The target is an AsnC family transcriptional regulator from Rhizobium.

Target sequence: MHPIFVQLQCAPGKTYEVADAVYQTELVSELYSTSGEYDLMLKVYIQEGQDIGKFINDNIANIPGIVRSLTTLTFKAF

Starting antibody Fv, with the heavy chain (HC) and light chain (LC) each numbered sequentially: VH: QVQLVESGGGVVQPGRSLRLSCASSGFTLSDYSMHWVRQPPGKGLEWVAFIPRDGNKTYYSDSVKGRFTISRDNSKNTVYLQMNSLRAEDTALYYCARAKRKLGSRLYMDYWGQGTLVTVSS VL: EIVLTQSPSSLSASVQDRVTITCRASQVVSNFLAWFQQKPGKAPKLLIYAADNLQSGVPSRFRGSGSGTDFTLTISSLQPEDFATYYCQQTLFPPRTFGGGTKVDIK

Predicted starting complex, target first:
Amino acid sequence: MHPIFVQLQCAPGKTYEVADAVYQTELVSELYSTSGEYDLMLKVYIQEGQDIGKFINDNIANIPGIVRSLTTLTFKAF
Amino acid sequence: QVQLVESGGGVVQPGRSLRLSCASSGFTLSDYSMHWVRQPPGKGLEWVAFIPRDGNKTYYSDSVKGRFTISRDNSKNTVYLQMNSLRAEDTALYYCARAKRKLGSRLYMDYWGQGTLVTVSS
Amino acid sequence: EIVLTQSPSSLSASVQDRVTITCRASQVVSNFLAWFQQKPGKAPKLLIYAADNLQSGVPSRFRGSGSGTDFTLTISSLQPEDFATYYCQQTLFPPRTFGGGTKVDIK
Repeated sequence: MHPIFVQLQCAPGKTYEVADAVYQTELVSELYSTSGEYDLMLKVYIQEGQDIGKFINDNIANIPGIVRSLTTLTFKAF
Repeated sequence: QVQLVESGGGVVQPGRSLRLSCASSGFTLSDYSMHWVRQPPGKGLEWVAFIPRDGNKTYYSDSVKGRFTISRDNSKNTVYLQMNSLRAEDTALYYCARAKRKLGSRLYMDYWGQGTLVTVSS
Repeated sequence: EIVLTQSPSSLSASVQDRVTITCRASQVVSNFLAWFQQKPGKAPKLLIYAADNLQSGVPSRFRGSGSGTDFTLTISSLQPEDFATYYCQQTLFPPRTFGGGTKVDIK
């Protein structure tokens, strides 16, 4: 039971709109704006047995204003 | 002054339907996510349902999923709970509650109404 | 679903006593935990959100602590108006379950 991280690159001028839509899903535990190639960092806890790819596609990737996403799985918390 | 007033409760037979309303005043409802929470007489609190500001992604407890529908009409400053296929175990005082507005705090209910009683006779 | 176990289920204490109530989650909920106070015949009132943040208007004698699975609510000096039932709630995963409650009686 450890989180995954999702980074979102947003269309120009759409970052706050996307951030609000992400928060409204109520599925994301932490959300940060970031510098660099991506605009948002999401910390997401996935329930045991849940299809991560389907979860992202159904709940995150369909939000208007997202150009691309990168999902980082985690294996161990130190 | 923030105010939430629930209505629509009453006594109904099992299998029937009831629609609860939560009228808001003293704040802009469209800025807030909303919850329904119930409390059976003499028992603890049970979270029931959640609706975000835009109404897009609703959530339900397993005990009501498929039978209850939360909705909102921001132009009327009102949140609804449509309760279908009512059972004796749905008997409770039903509260609506406002989620905090701060980023990262939307899951915490900072204001509650006084509740409306639903009794499902068995 | 995530089960929250509160301890004790009830207690009696004197005015000015230090009171500690615990809430244990069946799974890690990080800091997504709230504490509520409910007086007889009244709606619940938010005391603590995000495990340790004091809600506006709540007296500073209330303090939340913990993370992960083990959380506490501490009342540093119990007052007569603190006679109530206290509930914890996790908000990480739906259903956003409540604990069973802790009733605090003042002698």

Every structure and outcome here is a computed prediction, and none has been tested by experiment.

## Variant 1

With HC R53->Y + HC L103->W + LC R96->Y, predicted target engagement is reduced relative to the starting design, our initial reference. The changes put aromatic rings in CDR-H2, CDR-H3 and CDR-L3 and remove two positive charges. Neither design has a reliable binding pose, so contacts cannot explain the drop. The reference stays.

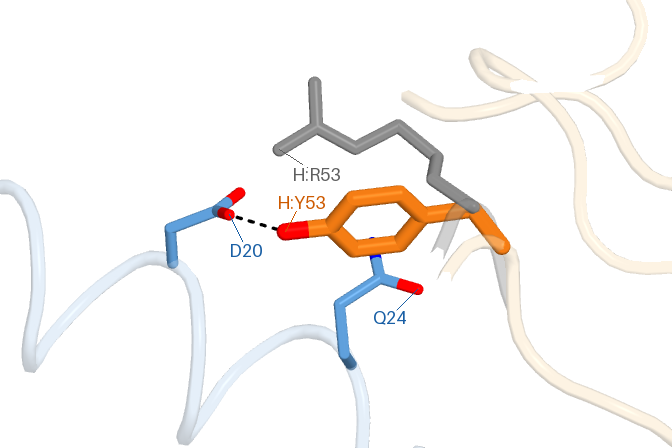
HC R53->Y beside target D20 and Q24, with the old side chain in gray, the new one in orange and the target residues in blue. Here and below, any dashes link polar atoms that lie close in one sampled model; the text follows the consensus of the predictions, so the two can differ.

## Variant 2

For HC D54->S, predicted affinity stays level with the reference. Trading this CDR-H2 carboxylate for a small hydroxyl leaves the placement of the antibody just as uncertain, and the change is not kept.

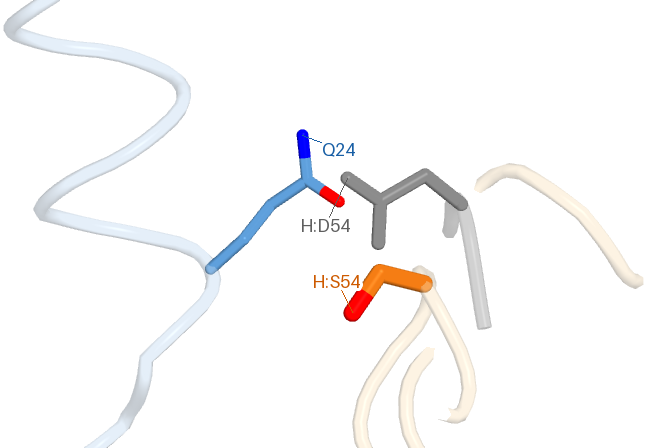
HC D54->S near target Q24.

## Variant 3

Under HC D54->N, the interface is expected to be neither stronger nor weaker. The asparagine, a neutral counterpart of aspartate, does show contacts, resting against target Q24 and hydrogen bonding to it through the backbone. Taken with the serine result, this suggests that the charge here matters little so far. D54 stays.

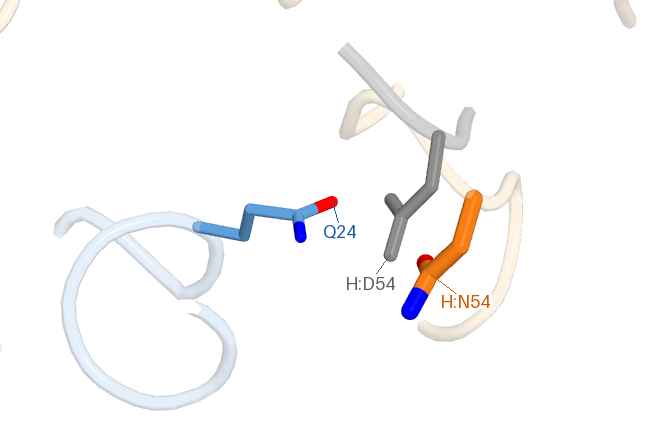
HC D54->N with target Q24.

## Variant 4

With HC S33->N + HC T58->S, modelled engagement improves, and this variant becomes the reference. There is now a credible pose. HC N33, in CDR-H1, hydrogen bonds to the backbone of target Q24 and both hydrogen bonds to and packs against target E26, where a helix gives way to a loop.

An amide reaches farther than a serine hydroxyl and can both donate and accept hydrogen bonds, which suits this polar spot. HC S58, in CDR-H2, makes no consistent contact. Asparagine is therefore the likelier contributor, although neither change is tested alone.

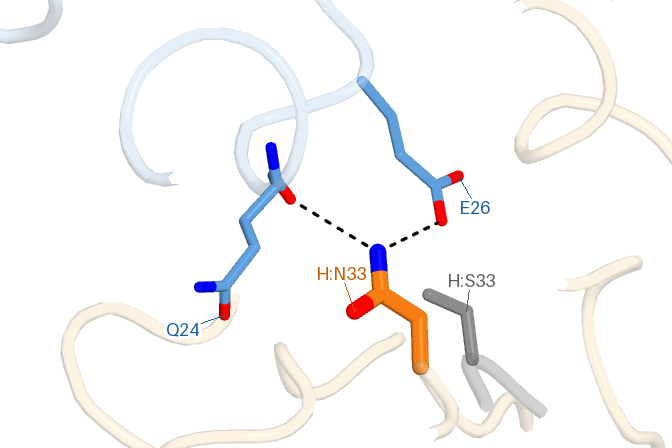
HC S33->N with target Q24 and E26.

## Variant 5

For HC R53->Y on its own, predicted affinity falls sharply. In the reference, this CDR-H2 arginine forms a salt bridge with target D20, lies against target Q24 and makes a backbone hydrogen bond to it. With tyrosine, the pose is no longer dependable. A neutral ring cannot pair with the aspartate, so the likely explanation is the loss of a charged anchor on the helix. We keep R53.

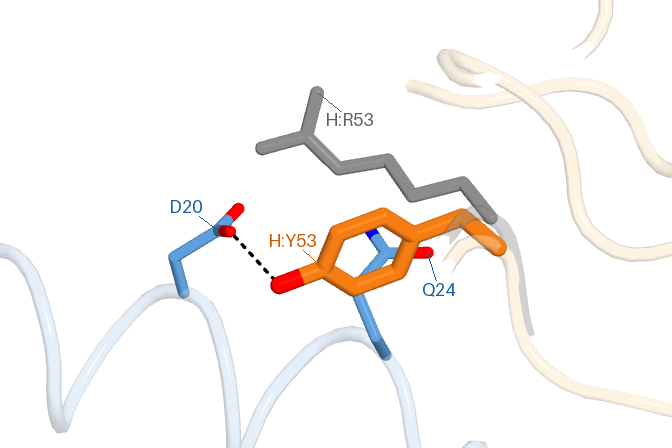
HC R53->Y with target D20 and Q24.

## Variant 6

Under HC H35->R + HC F50->Y + LC L92->W, the interface is predicted to become much weaker. In the reference, HC H35 in CDR-H1 hydrogen bonds to target E26, HC F50 in CDR-H2 covers target T25 and E26, and LC L92 in CDR-L3 leans on target Y45.

All three replacements are larger, and no clear pose survives. Crowding is plausible, even though arginine might seem a natural partner for E26, but the loss cannot be assigned to any one change. None is kept.

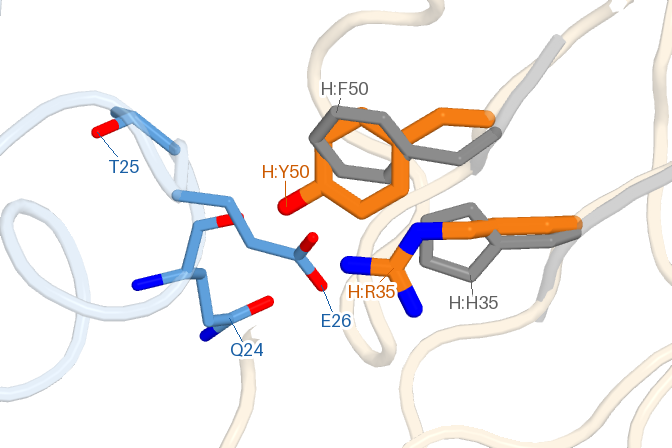
HC F50->Y + HC H35->R, with the variant overlaid on the earlier design's pose beside target Q24, T25 and E26.

## Variant 7

With HC L103->S + LC R96->W, computed engagement is reduced. In the reference, HC L103 in CDR-H3 sits against target Y23. LC R96 in CDR-L3 packs against target E26, forms a salt bridge with it and hydrogen bonds to its backbone.

The variant has no well-defined pose. Serine offers the tyrosine little surface and tryptophan cannot balance the glutamate's charge, so either change could be responsible. The reference stands.

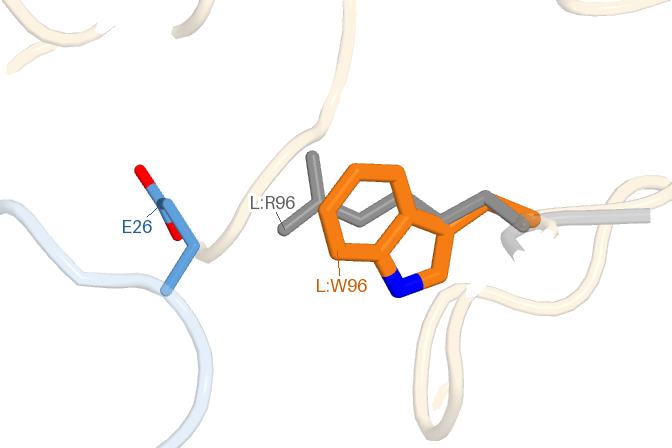
LC R96->W with target E26.

## Variant 8

For HC L103->Y + LC F93->D, predicted affinity stays level. HC Y103 does not maintain the leucine's contact with target Y23. In CDR-L3, LC F93 spreads across target M1, Y45, I46 and Q47, whereas the smaller aspartate touches only M1 and Q47 and adds a hydrogen bond to Q47. LC L92 also picks up target M1.

The new contacts may offset the lost packing. Neither original side chain seems indispensable, but with no net gain the pair is not adopted.

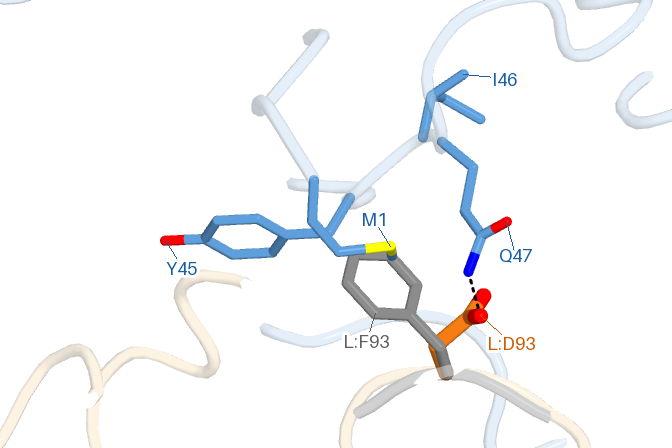
LC F93->D with target M1, Y45, I46 and Q47.

## Variant 9

Under LC L92->Y, the interface is expected to become far weaker. The leucine packs against target Y45, and with tyrosine in its place the antibody cannot be positioned reliably. This single change echoes the earlier variant carrying tryptophan here, suggesting that the space suits a compact aliphatic side chain better than a large ring. L92 stays.

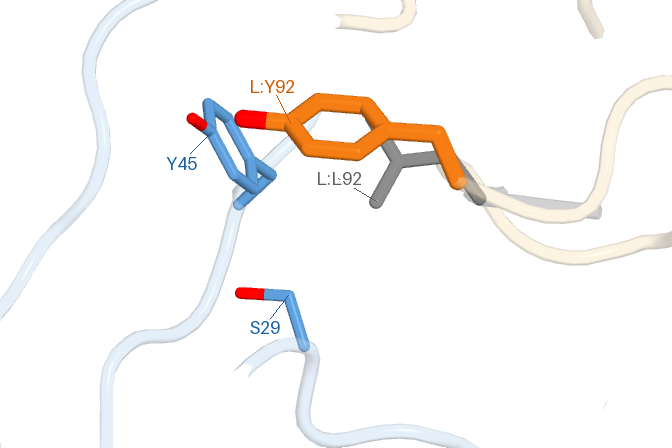
LC L92->Y, with the variant overlaid on the earlier design's pose beside target S29 and Y45.

## Variant 10

With HC R53->F + HC L103->I, predicted engagement is greatly reduced. Phenylalanine cannot reproduce the arginine's salt bridge to target D20, and isoleucine reshapes the side chain that meets target Y23. No trustworthy pose remains. Since tyrosine at HC 53 is so costly by itself, losing the arginine is the stronger suspect. Both changes are dropped.

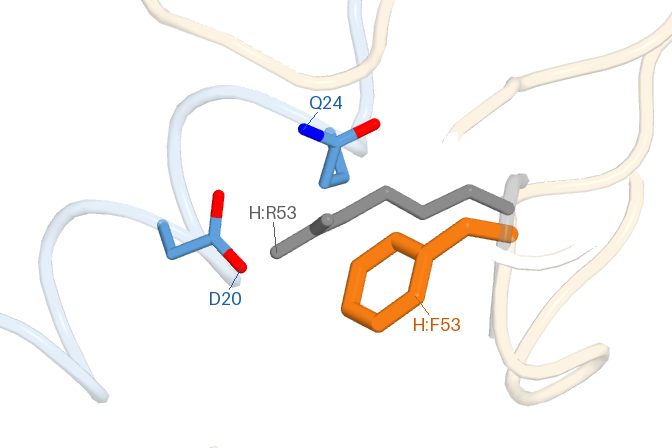
HC R53->F with target D20 and Q24.

## Variant 11

For LC P94->L, predicted affinity rises, giving a new reference. Both proline and leucine at this CDR-L3 position pack against target L27. Leucine may fit that hydrophobic neighbor better, or removing the proline ring may let the loop relax.

The heavy chain adjusts too. HC R101 now packs against and hydrogen bonds to target Y23, while HC L103 and HC R106 come away from it. HC Y59 gives up packing on target T25 and gains a hydrogen bond to target N59. The benefit may thus be spread across the interface.

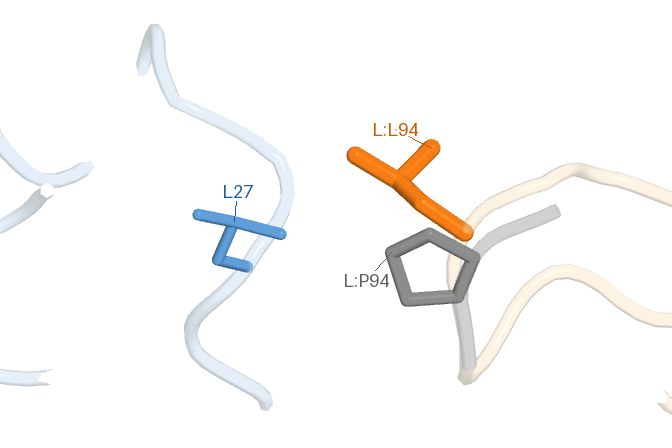
LC P94->L with target L27.

## Variant 12

Under HC R53->I + HC Y59->N, the modelled interface becomes much weaker and the pose is unresolved. Isoleucine removes the charge facing target D20. Asparagine is probably too short to replace HC Y59, which both packs against target L27 and hydrogen bonds to target N59.

These CDR-H2 changes cannot be separated, though aliphatic and aromatic replacements of R53 have now both accompanied large losses. The reference is unchanged.

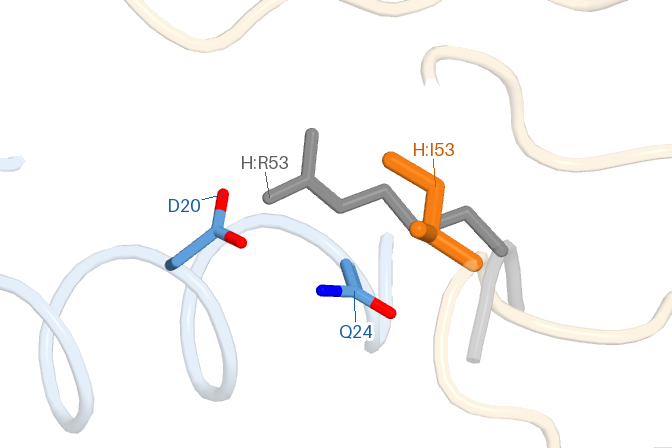
HC R53->I with target D20 and Q24.

## Variant 13

With HC G104->Q + HC R106->M + LC S30->L, predicted engagement improves, and all three changes enter the reference. In CDR-H3, HC R106 only grazes target S29, whereas methionine lies against target Y23 and Q24. In CDR-L1, LC S30 just brushes target Y45, whereas leucine packs against both Y45 and M1. HC Q104, like the glycine, has no persistent contact.

LC V28 also reaches target M1, and HC L103 returns to target Y23 as HC R101 lets go of it. Replacing marginal polar contacts with hydrophobic packing is a reasonable explanation, but the credit belongs to the set.

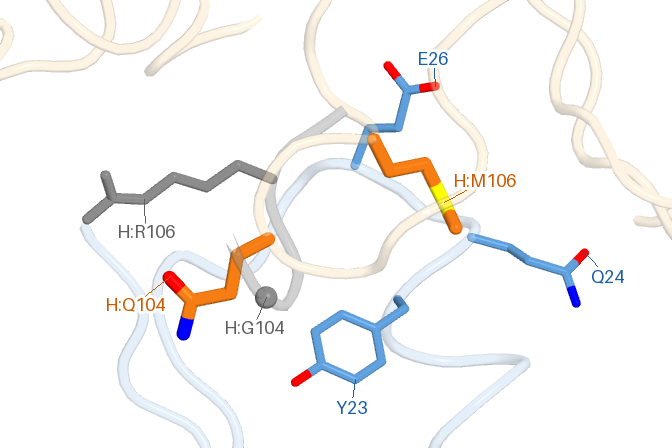
HC R106->M + HC G104->Q, with the old binder overlaid on the new pose beside target Y23, Q24 and E26.

## Variant 14

For HC L103->E, computed affinity rises, and the glutamate is carried forward. It packs against target Y23 as the leucine does, and neighboring HC Q104 now joins it there. No salt bridge appears, so the contacts explain the gain only partly. Perhaps this position is partly exposed, letting glutamate lay its methylenes on the ring while its charge stays in water.

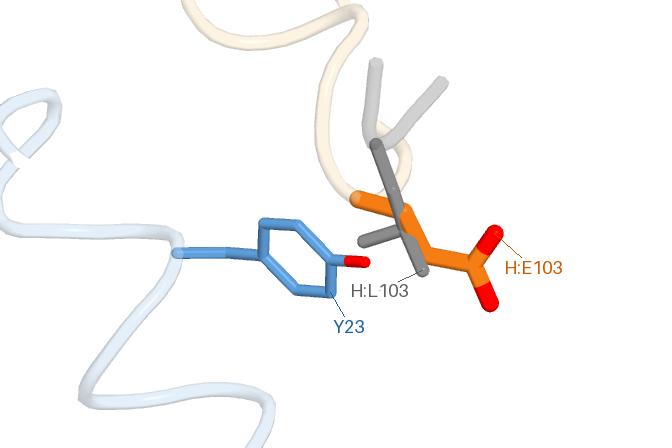
HC L103->E with target Y23.

## Variant 15

Under HC F50->R, the interface is predicted to become weaker. The phenylalanine packs against target T25 and E26. Arginine keeps the E26 packing, adds a salt bridge to it and hydrogen bonds to the backbone of T25.

However, LC R96 loses its own salt bridge to target E26, and HC Y59 stops packing against target N59. The new arginine seems to compete for a glutamate that already has a partner, while giving up the ring's cover over T25. We keep F50.

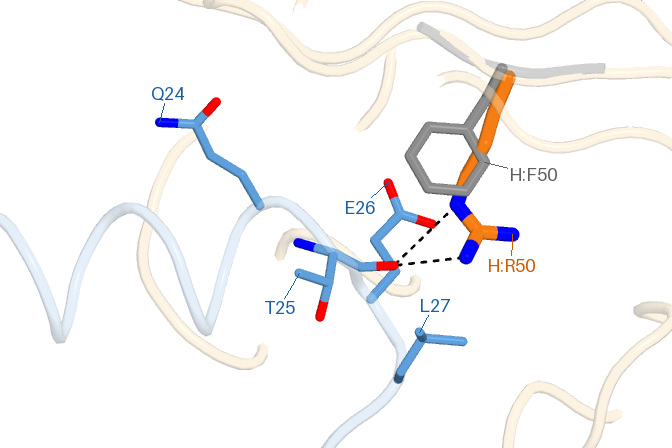
HC F50->R with target Q24, T25, E26 and L27.

## Variant 16

With HC A99->V + HC L107->P, modelled engagement improves, and the variant becomes the reference. The direct contacts of these CDR-H3 positions hardly change: HC 99 still only skims target E26, and HC 107 still packs against it.

Elsewhere, HC N33 gains packing on target E26, and HC R101 returns to target Y23, hydrogen bonding to its backbone. HC E103 and HC Q104 leave Y23, and HC Y59 loses its packing on target N59. Valine and proline both restrict backbone motion and may favor a better loop shape, though their separate roles are unknown.

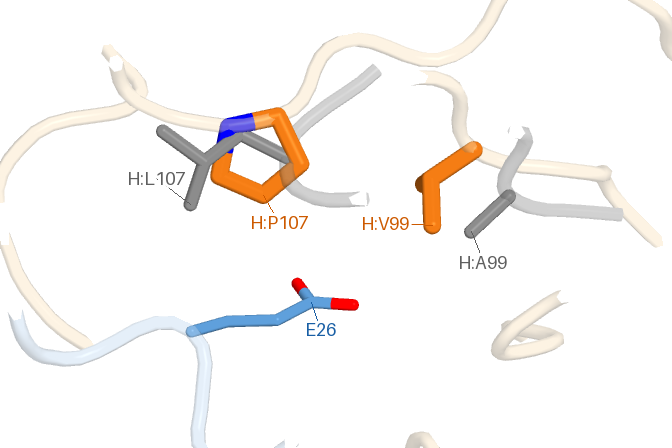
HC L107->P + HC A99->V with target E26.

## The final design

Variant 16 is the best overall, with a confidently modelled interface and far better predicted binding than the start. It carries HC S33->N + HC T58->S + HC A99->V + HC L103->E + HC G104->Q + HC R106->M + HC L107->P + LC S30->L + LC P94->L.

Final sequence: VH: QVQLVESGGGVVQPGRSLRLSCASSGFTLSDYNMHWVRQPPGKGLEWVAFIPRDGNKSYYSDSVKGRFTISRDNSKNTVYLQMNSLRAEDTALYYCARVKRKEQSMPYMDYWGQGTLVTVSS VL: EIVLTQSPSSLSASVQDRVTITCRASQVVLNFLAWFQQKPGKAPKLLIYAADNLQSGVPSRFRGSGSGTDFTLTISSLQPEDFATYYCQQTLFLPRTFGGGTKVDIK

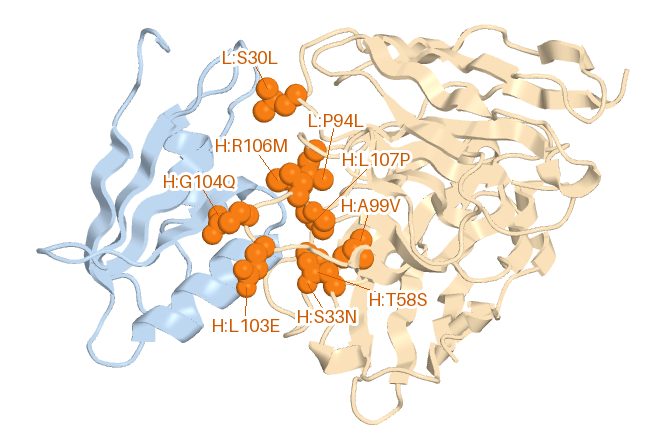
The whole final complex, with the target in pale blue, the binder in pale orange and the side chains that differ from the start as orange spheres.

## What the target wants

The predictions favor a binder centered on target Y23 through L27. Target E26 is best served by a single arginine partner, LC R96, with hydrogen bond donors at HC N33 and HC H35 and nonpolar cover from HC F50 and HC P107. On the helix, they favor HC R53 paired with target D20, HC P52 and HC D54 against target Q24, and HC R101 on target Y23.

Around this polar core, the models prefer hydrophobic packing. LC L94, HC Y59 and HC M106 meet target L27, while LC V28, L30, L92 and F93 cover the patch formed by target M1 and Y45 through Q47. At the edges, HC K57 and HC Y59 hydrogen bond to target N59, and HC Q104 and HC S105 end up hydrogen bonded to the strand backbone at target L31 and S29. HC 103 is more adaptable and does best with glutamate, although it makes no direct contact in the final model.

The predictions argue against replacing HC R53 with an aromatic or aliphatic residue, putting a large ring at LC 92, or adding a competing arginine at HC 50.